Designing a minibinder against a carboxypeptidase regulatory-like domain protein

The target is a carboxypeptidase regulatory-like domain-containing protein from Pseudomonadota, possibly a single domain of it. The site of interest is a patch of beta strands and their adjoining loops.

Target sequence: MRFPHVSALAGLVTLCAAGMAEAHYPICECHMVEGDTVQCTGGFSDGSKAPGVVLDVIAYDEQVLVKGRLGPDSTLSFPRPAQDFYVLFDAGPGHTVEIEHTAIK

Starting minibinder, 83 residues: QNYSFEVLYQDEDIEEEVIEEILENLEEAYEDDTNIVTFEVEEDGEEFTIIAIRTPEYDYYQVFLNEDGELTFLFNAVAKINQ

Folding the sequences together gives this model.
């Protein structure tokens, strides 16, 4: 499914909005907070929250660094990995978002 | 006054006794002025990684099982002052 060159598969940027049915698509945003920590918030385009949805952090060598789930507030925080990684929000087939570590500030 | 924790979400497989033991170790969580602190707790031979998050409205904790650096989310909780 995903390879180290996820950025080459970044169809997330243009194709997600153009090539998919409107109404209800996943949204995930991650940013740096204090303490060298990443905080991610997941949800859907209709404003609904995504508690309990899978949020994994995966290294480019395919090691799963964090096997997580969004809490009741639809967020998850984790220590920023030192290695290259991406975040996978996975609400099921056709409802995934991948966020490269380079986009997390 | 006493502090207690309200668990907001937990993995279905985690025992409540383990949750209570981990939360009791959080009394010494903050050693500096940062609003977010990561620390480790060992209980029953297992290691847990905890992110403690302090906000103006509440303090809450995200707790992960740590297996050789791989983290698996177990539960989060909110700090609550018992009157």
């Amino acid at each position: 499914m995903r390879f180290p060159h996820v950025s080459a598969l970044a169809g997330l940027v243009t194709l997600c909005a153009a090539g998919m049915a409107e109404a209800h698509y996943p949204i995930c945003e991650c940013h740096m907070v204090e303490g060298d920590t990443v905080q991610c918030t997941g949800g859907f385009s209709d404003g609904s929250k995504a508690p309990g949805v899978v949020l994994d952090v995966i290294a480019y060598d395919e090691q799963v660094l964090v096997k997580g789930r969004l809490g009741p507030d639809s967020t998850l925080s984790f220590p920023r990995p030192a290695q290259d990684f991406y975040v996978l929000f996975d609400a099921g087939p056709g409802h995934t978002v991948e966020i490269e570590h380079t986009a997390i500030k | 006054q006493n502090y207690s924790f309200e668990v907001l979400y937990q993995d279905e497989d985690i025992e409540e006794e383990v949750i209570e033991e981990i939360l009791e170790n959080l009394e010494e969580a903050y050693e500096d002025d940062t609003n977010i602190v990561t620390f480790e707790v060992e209980e029953d031979g297992e290691e847990f990684t905890i992110i403690a998050i302090r906000t103006p409205e509440y303090d809450y904790y995200q707790v992960f099982l740590n297996e050789d650096g791989e983290l698996t989310f177990l539960f989060n909780a909110v700090a609550k002052i018992n009157q």

All structures and binding changes here are computed predictions, not laboratory measurements. Each mutant is built from and compared with the reference, the best design so far. We begin with the starting design, which has no reliably modelled position on the target.

1. Problem: If we make L8M + L71Y, do we lose predicted affinity? Solution: Yes, predicted affinity falls. Binder Leu8, in strand 1, becomes a more flexible methionine, and Leu71, in strand 5, a larger aromatic. Neither design docks convincingly, so contacts cannot explain the decline. The starting design remains the reference.

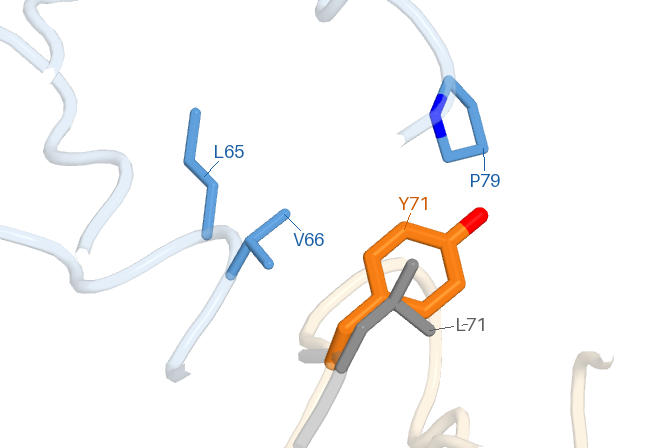
L71Y near target Leu65, Val66 and Pro79, with the old side chain gray, the new one orange and target residues blue. These views use one predicted model apiece and draw its polar contacts as dashes; only those that persist from model to model count as bonds in the text.

2. Problem: Would you expect Y60F to destabilise the binder–target complex? Solution: No, the complex is predicted to be greatly stabilised. The binder now adopts a definite position, with its Phe60, in strand 4, against the target's loop residues Pro72 and Asp73. Aromatic rings pack well on proline, but tyrosine has that ring too, so the contacts do not explain why removing the hydroxyl helps. Y60F is carried forward.

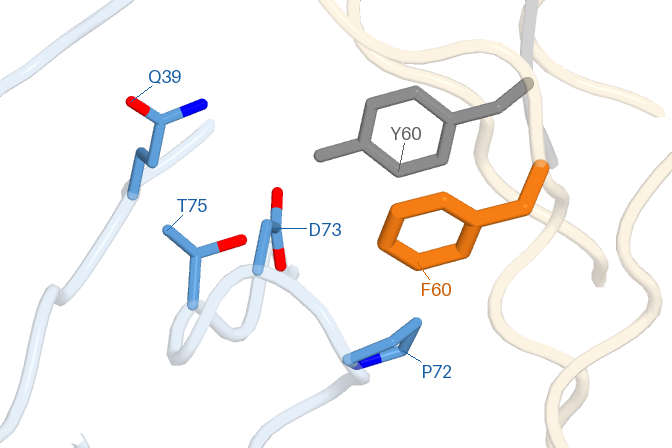
Y60F beside target Pro72, Asp73 and Thr75.

3. Problem: Does the Y58F mutant retain less predicted affinity than the reference? Solution: Yes, it is predicted to retain far less. Binder Tyr58, in a loop, rests on target Asp73, whereas the mutant cannot be placed reliably. Only a hydroxyl is removed, which suggests that it matters in this background, although no hydrogen bond to the target is seen. We keep Tyr58.

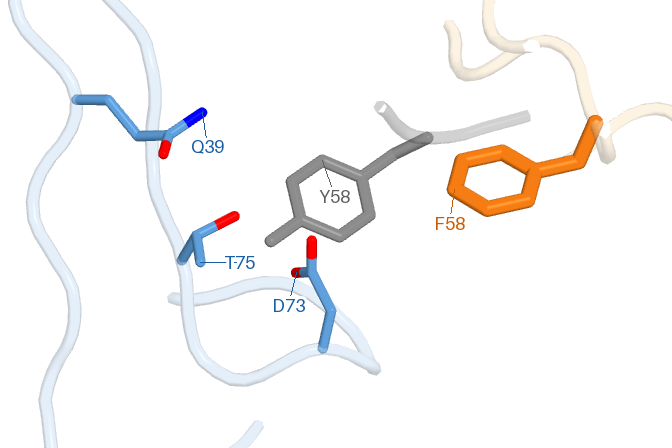
Y58F overlaid on the reference pose, near target Gln39, Asp73 and Thr75.

4. Problem: How would you characterise the binding outcome of I53Q + L71T? Solution: Predicted binding is severely impaired. Binder Ile53, in strand 3, covers target Ser77, Phe78 and Pro79. Binder Leu71 pairs its backbone with target Leu65 and Lys67 and packs against Val66 and Pro79. The mutant has no dependable placement. Polar side chains probably suit this largely hydrophobic surface poorly, but either mutation could be responsible, and neither is kept.

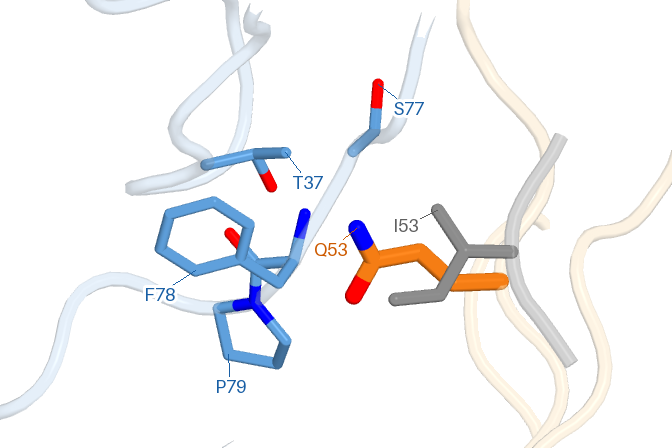
I53Q beside target Ser77, Phe78 and Pro79.

5. Problem: Is this a worse binder than the reference after D32N + Y58F? Solution: Yes, it is predicted to bind far worse. Binder position 32, in helix 1, makes no lasting target contact as either residue, while position 58 loses its packing on target Asp73. Since Y58F alone is already damaging in this reference, it is the likelier cause. Both are discarded.

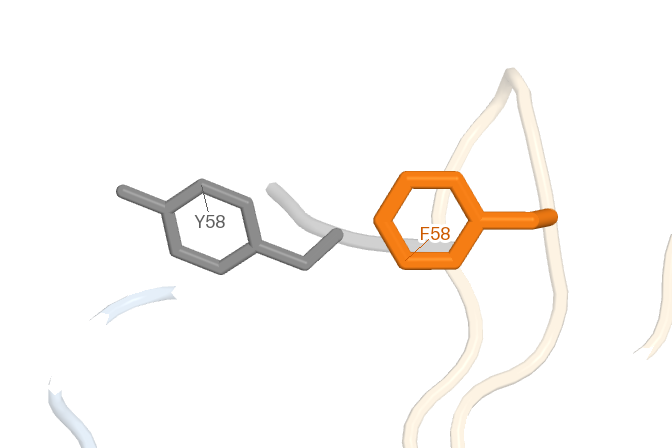
Y58F with the reference binder overlaid on the mutant's pose, and no target residue near enough to draw.

6. Problem: If we make Y58F + F60Y + L71Y, do we lose predicted affinity? Solution: Yes, predicted affinity falls steeply. Binder Phe58 lies against target Pro72 and Asp73, Tyr60 adds hydrogen bonds to target Asp73 and Thr75, and Tyr71 preserves the leucine's contacts. Binder Asn35 and Ile36 also reach target Glu34. However, binder Asp11 loses its salt bridge to target Arg69, and Ile53 leaves target Phe78. These losses may outweigh the gains, though the contacts give no clear explanation. The reference stands.

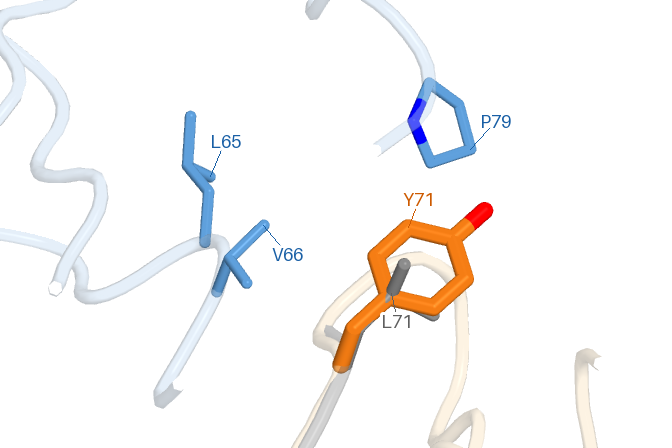
L71Y beside target Leu65, Val66 and Pro79.

7. Problem: Would you expect D11Y + F64Y + L71F to destabilise the complex? Solution: Yes, the modelled complex is strongly destabilised and has no settled arrangement. The mutations remove the loop charge with which binder Asp11 pairs with target Arg69, add a hydroxyl where strand 4's Phe64 meets target Val66 and Leu76, and enlarge binder position 71 beside target Val66. Lost attraction, a buried hydroxyl or crowding could each contribute. None is kept.

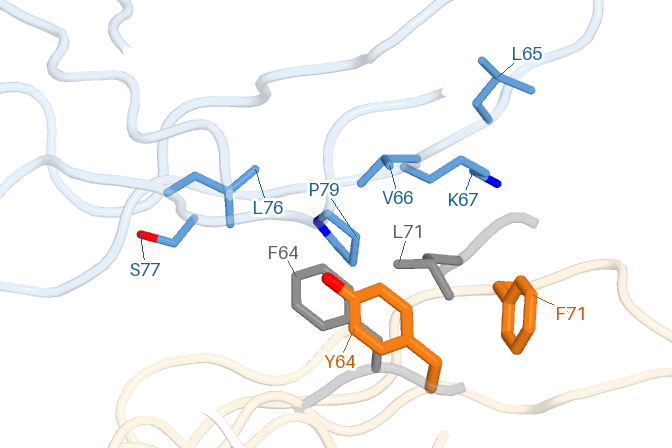
F64Y + L71F overlaid on the reference pose, near target Val66, Leu76 and Pro79.

8. Problem: Does G69L + E70L + L71V retain less predicted affinity than the reference? Solution: Yes, far less in the prediction. In the reference, the binder's loop residue Gly69 grazes target Leu65, Glu70 hydrogen-bonds to target Gln63, and Leu71 pairs with the target strand. The mutant docks unreliably. Replacing glycine may strain the turn into strand 5, and valine may reach target Pro79 poorly, but we cannot separate these effects. The reference stays.

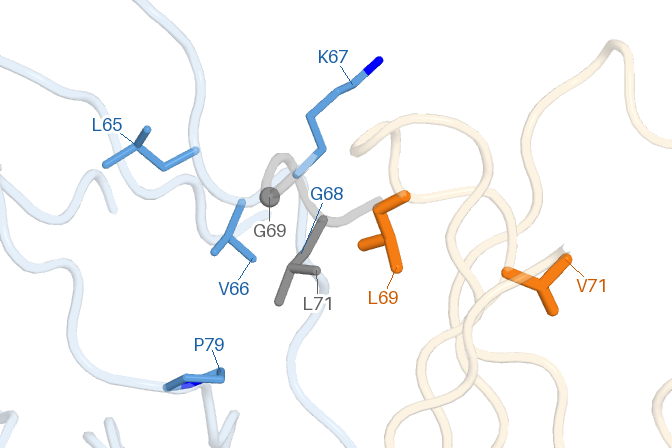
G69L + L71V overlaid on the reference pose, near target Leu65, Val66 and Pro79.

9. Problem: What is the binding outcome of F60V + Q62E? Solution: Modelled binding is greatly impaired, leaving no well-defined complex. Both positions lie in binder strand 4. Valine lacks the ring that covers target Pro72 and Asp73. Binder Gln62 packs against target Leu76 and hydrogen-bonds to the backbone of target Thr75 and Ser77; charged glutamate cannot donate such bonds. Either loss could explain the result, and neither mutation is retained.

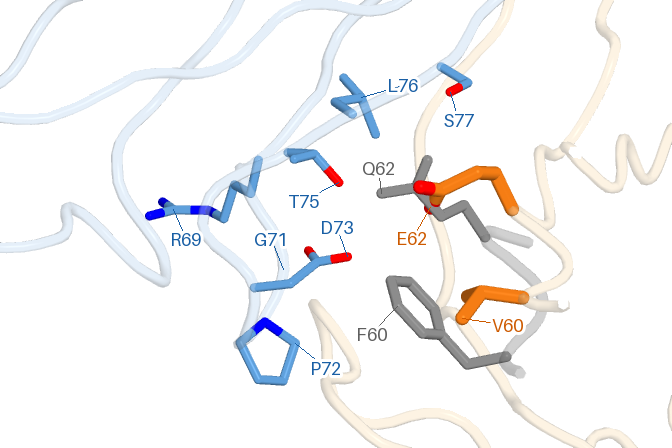
F60V + Q62E near target Pro72, Asp73, Thr75, Leu76 and Ser77.

10. Problem: Is this a worse binder than the reference after E70V? Solution: Yes, it is expected to bind much worse. Binder Glu70, in strand 5, hydrogen-bonds to target Gln63, whereas valine only brushes target Gln63, Val64 and Leu65. Despite new contacts elsewhere, binder Ile53 leaves target Phe78 and Pro79, and Tyr58 leaves target Asp73. The glutamate may help seat this particular reference, and we keep it.

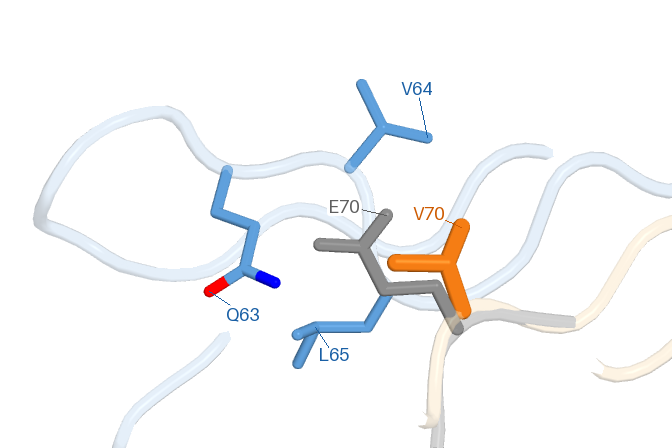
E70V beside target Gln63, Val64 and Leu65.

11. Problem: If we make L8W + I36M + Q62L, do we lose predicted affinity? Solution: Yes, computed affinity drops sharply, and the binder's placement becomes uncertain. Binder Leu8 has no persistent target contact, and Ile36, in strand 2, only skims target Thr37. Suspicion therefore falls on Q62L, since a leucine side chain cannot hydrogen-bond to the target backbone, though that mutation is not isolated. All three are dropped.

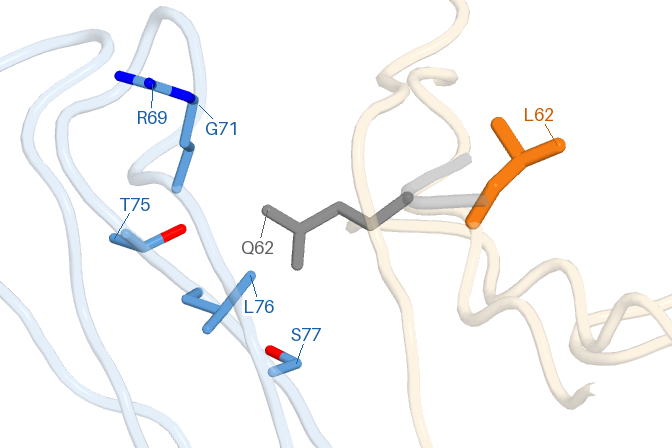
Q62L overlaid on the reference pose, near target Thr75, Leu76 and Ser77.

12. Problem: Would you expect D11Y + Y58N + T72Q to destabilise the complex? Solution: Yes, it is predicted to be much less stable, with no trustworthy docking. The binder gives up both the charge facing target Arg69 and the ring resting on target Asp73. Binder Thr72, in strand 5, hardly meets target Lys67, so the two loop mutations seem likelier causes. The reference is unchanged.

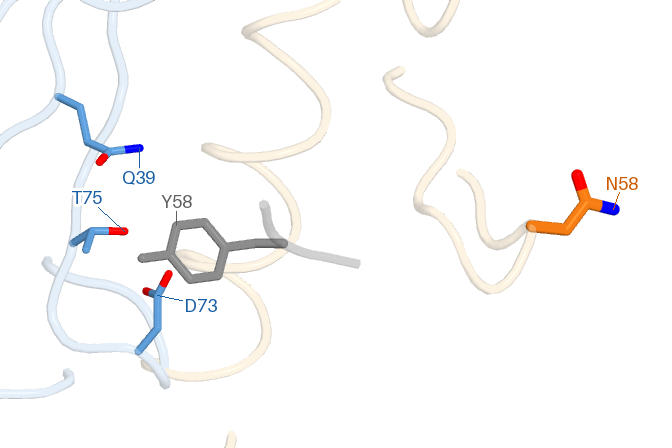
Y58N overlaid on the reference pose, near target Gln39, Asp73 and Thr75.

13. Problem: Does G69M + E70I retain less predicted affinity than the reference? Solution: Yes, it is computed to retain far less, and no clear binding position emerges. The binder again loses its flexible glycine beside target Leu65 and its hydrogen bond to target Gln63. Given mutant 10, replacing Glu70 may be enough to explain this, leaving the glycine's role unresolved. Neither mutation is kept.

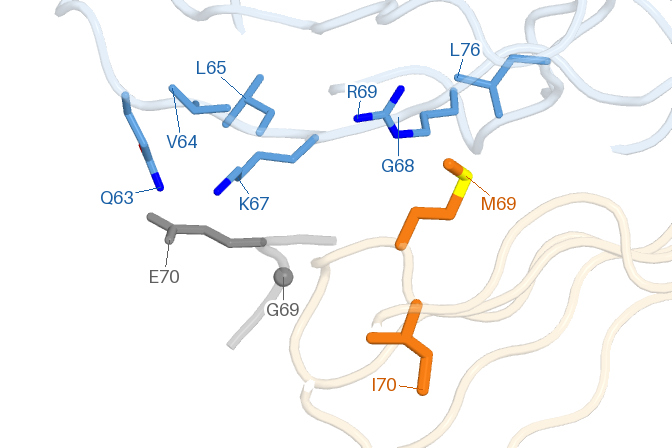
G69M + E70I overlaid on the reference pose, near target Gln63, Val64 and Leu65.

14. Problem: How would you characterise the binding outcome of T55N + F60Y? Solution: Predicted binding improves. Binder Thr55, in strand 3, only grazes target Gln39 and Ser77, whereas Asn55 hydrogen-bonds to target Thr75. Binder Tyr60 keeps the ring packing, extends it to target Gly71 and hydrogen-bonds to target Asp73. Notice that restoring Tyr60 leaves T55N as the only difference from the start, so the gain over that design belongs to asparagine, plausibly through its longer polar reach. This mutant becomes the reference.

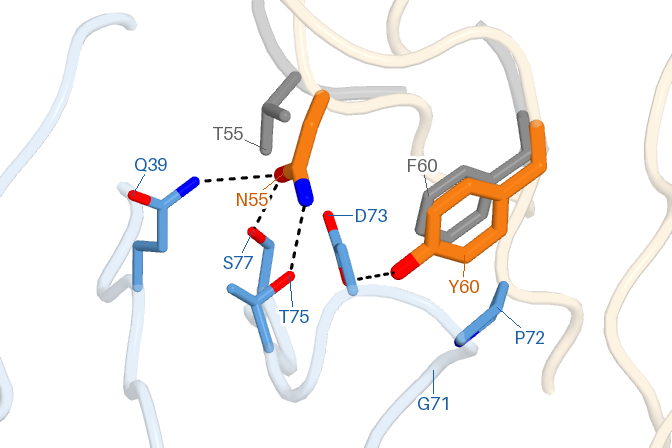
T55N + F60Y near target Gly71, Pro72, Asp73 and Thr75.

15. Problem: Is this a worse binder than the reference after E70V + L71Y + F73L? Solution: No, it is predicted to bind better. Along binder strand 5, Val70 trades the bond to target Gln63 for packing on target Leu65. Tyr71 keeps the backbone pairing and the contact with target Val66, and reaches target Pro79, which leucine misses in this reference. Leu73, like phenylalanine, pairs with target Lys67 and lies against target Gly68 and Arg69. E70V is harmful alone in mutant 10, so its effect apparently depends on the surrounding sequence. All three are carried forward, with no individual credit assigned.

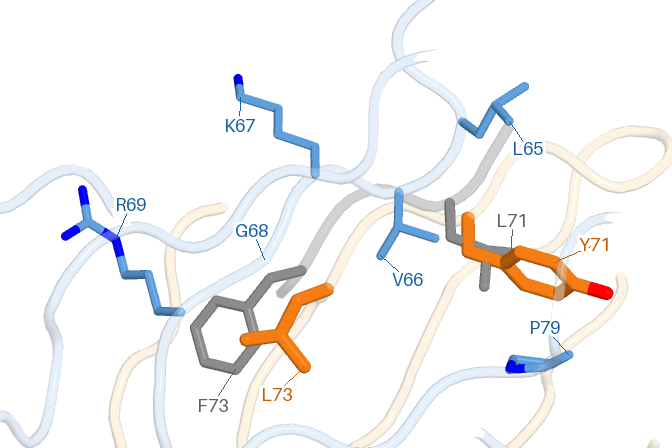
L71Y + F73L along target Leu65 to Arg69 and near Pro79.

16. Problem: If we make Y58F in this reference, do we lose predicted affinity? Solution: No, predicted affinity is about the same. Binder Phe58 still rests on target Asp73 and also meets Pro72. Compare mutant 3: perhaps the hydroxyl is dispensable now that binder Asn55 and Tyr60 hydrogen-bond to this region. With no clear gain, Tyr58 stays.

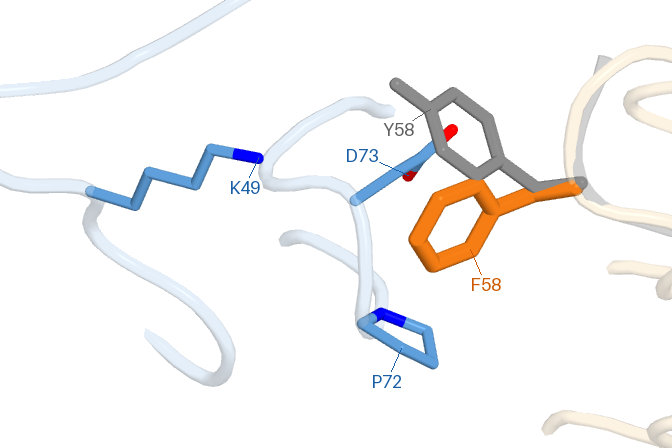
Y58F near target Lys49, Pro72 and Asp73.

17. Problem: Would you expect F64L + N76S to destabilise the complex? Solution: Yes, the modelled complex is destabilised. Binder Phe64 packs against target Leu76, while leucine merely brushes target Ser77. Binder position 76, in strand 5, loses its faint contact with target Gly71 and Pro72. Other contacts shift too, and the salt bridge to target Arg69 disappears. Losing the ring's hydrophobic packing is a plausible but unisolated cause. Neither mutation is kept.

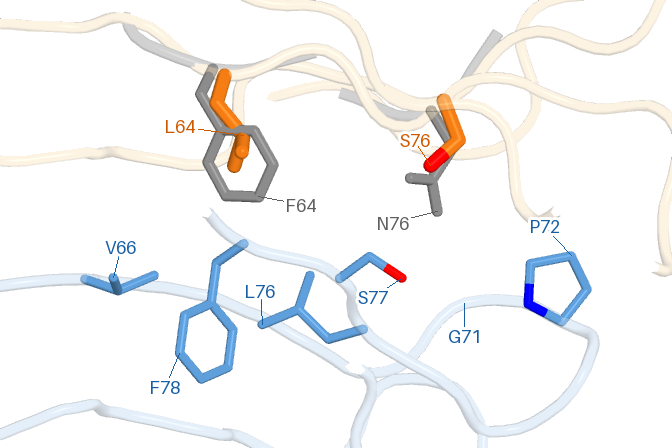
F64L + N76S near target Gly71, Pro72, Leu76 and Ser77.

18. Problem: Does the D11Y mutant retain less predicted affinity than the reference? Solution: No, it is predicted to retain about the same. Binder Tyr11 still packs against target Arg69, without the salt bridge. Binder Glu12 gains a salt bridge to target Lys67 and Leu8 reaches target Pro72, which may also offset lost contacts with target Gly71 and Thr75. We keep Asp11.

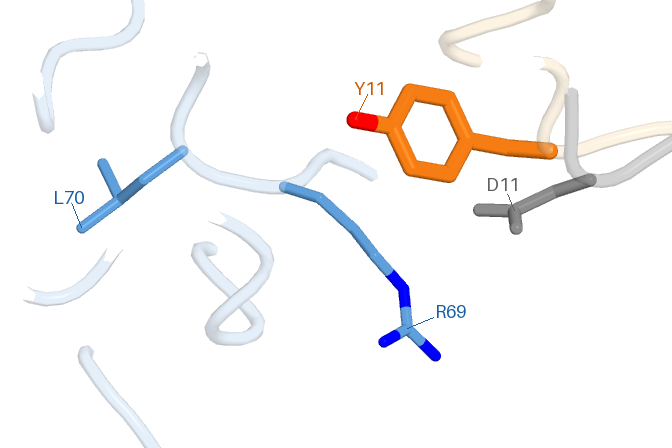
D11Y beside target Arg69 and Leu70.

The best design is mutant 15, which differs from the start by T55N + E70V + L71Y + F73L. It is predicted to bind far better than the start, with a confidently modelled interface.

Final sequence: QNYSFEVLYQDEDIEEEVIEEILENLEEAYEDDTNIVTFEVEEDGEEFTIIAIRNPEYDYYQVFLNEDGVYTLLFNAVAKINQ

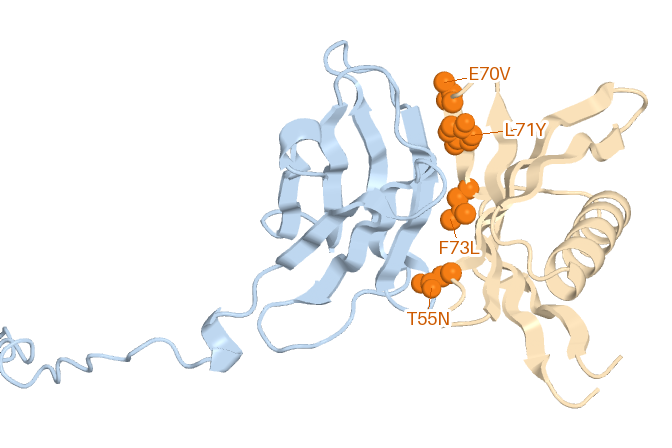
The final complex, with the target pale blue, the binder pale orange and side chains that differ from the start as orange spheres.

What, then, does this target want? The predictions favor a binder strand that pairs with the backbone of target Leu65 and Lys67, here through binder positions 71 and 73, with Val70, Tyr71 and Leu73 working as a set. They also favor hydrophobic cover alongside it: binder Ile53 on target Phe78 and Pro79, and binder Phe64 on target Leu76.

Around the target's Pro72 and Asp73 loop, the favored design places aromatic rings at binder positions 9, 58 and 60. Binder Asn55 and Tyr60 hydrogen-bond to target Asp73 and Thr75, and the amide of binder Gln62 bonds to the neighbouring target backbone. Binder position 11, facing target Arg69, accepts aspartate or tyrosine in the final background.

The predictions discourage a polar residue at binder position 53, loss of the rings at 60 or 64, and replacement of Gln62 or Gly69, although each warning rests on combined mutations. They also discourage removing the binder's Tyr58 hydroxyl or Glu70 carboxylate without support elsewhere: both losses are tolerated only in designs that already carry Asn55 and Tyr60.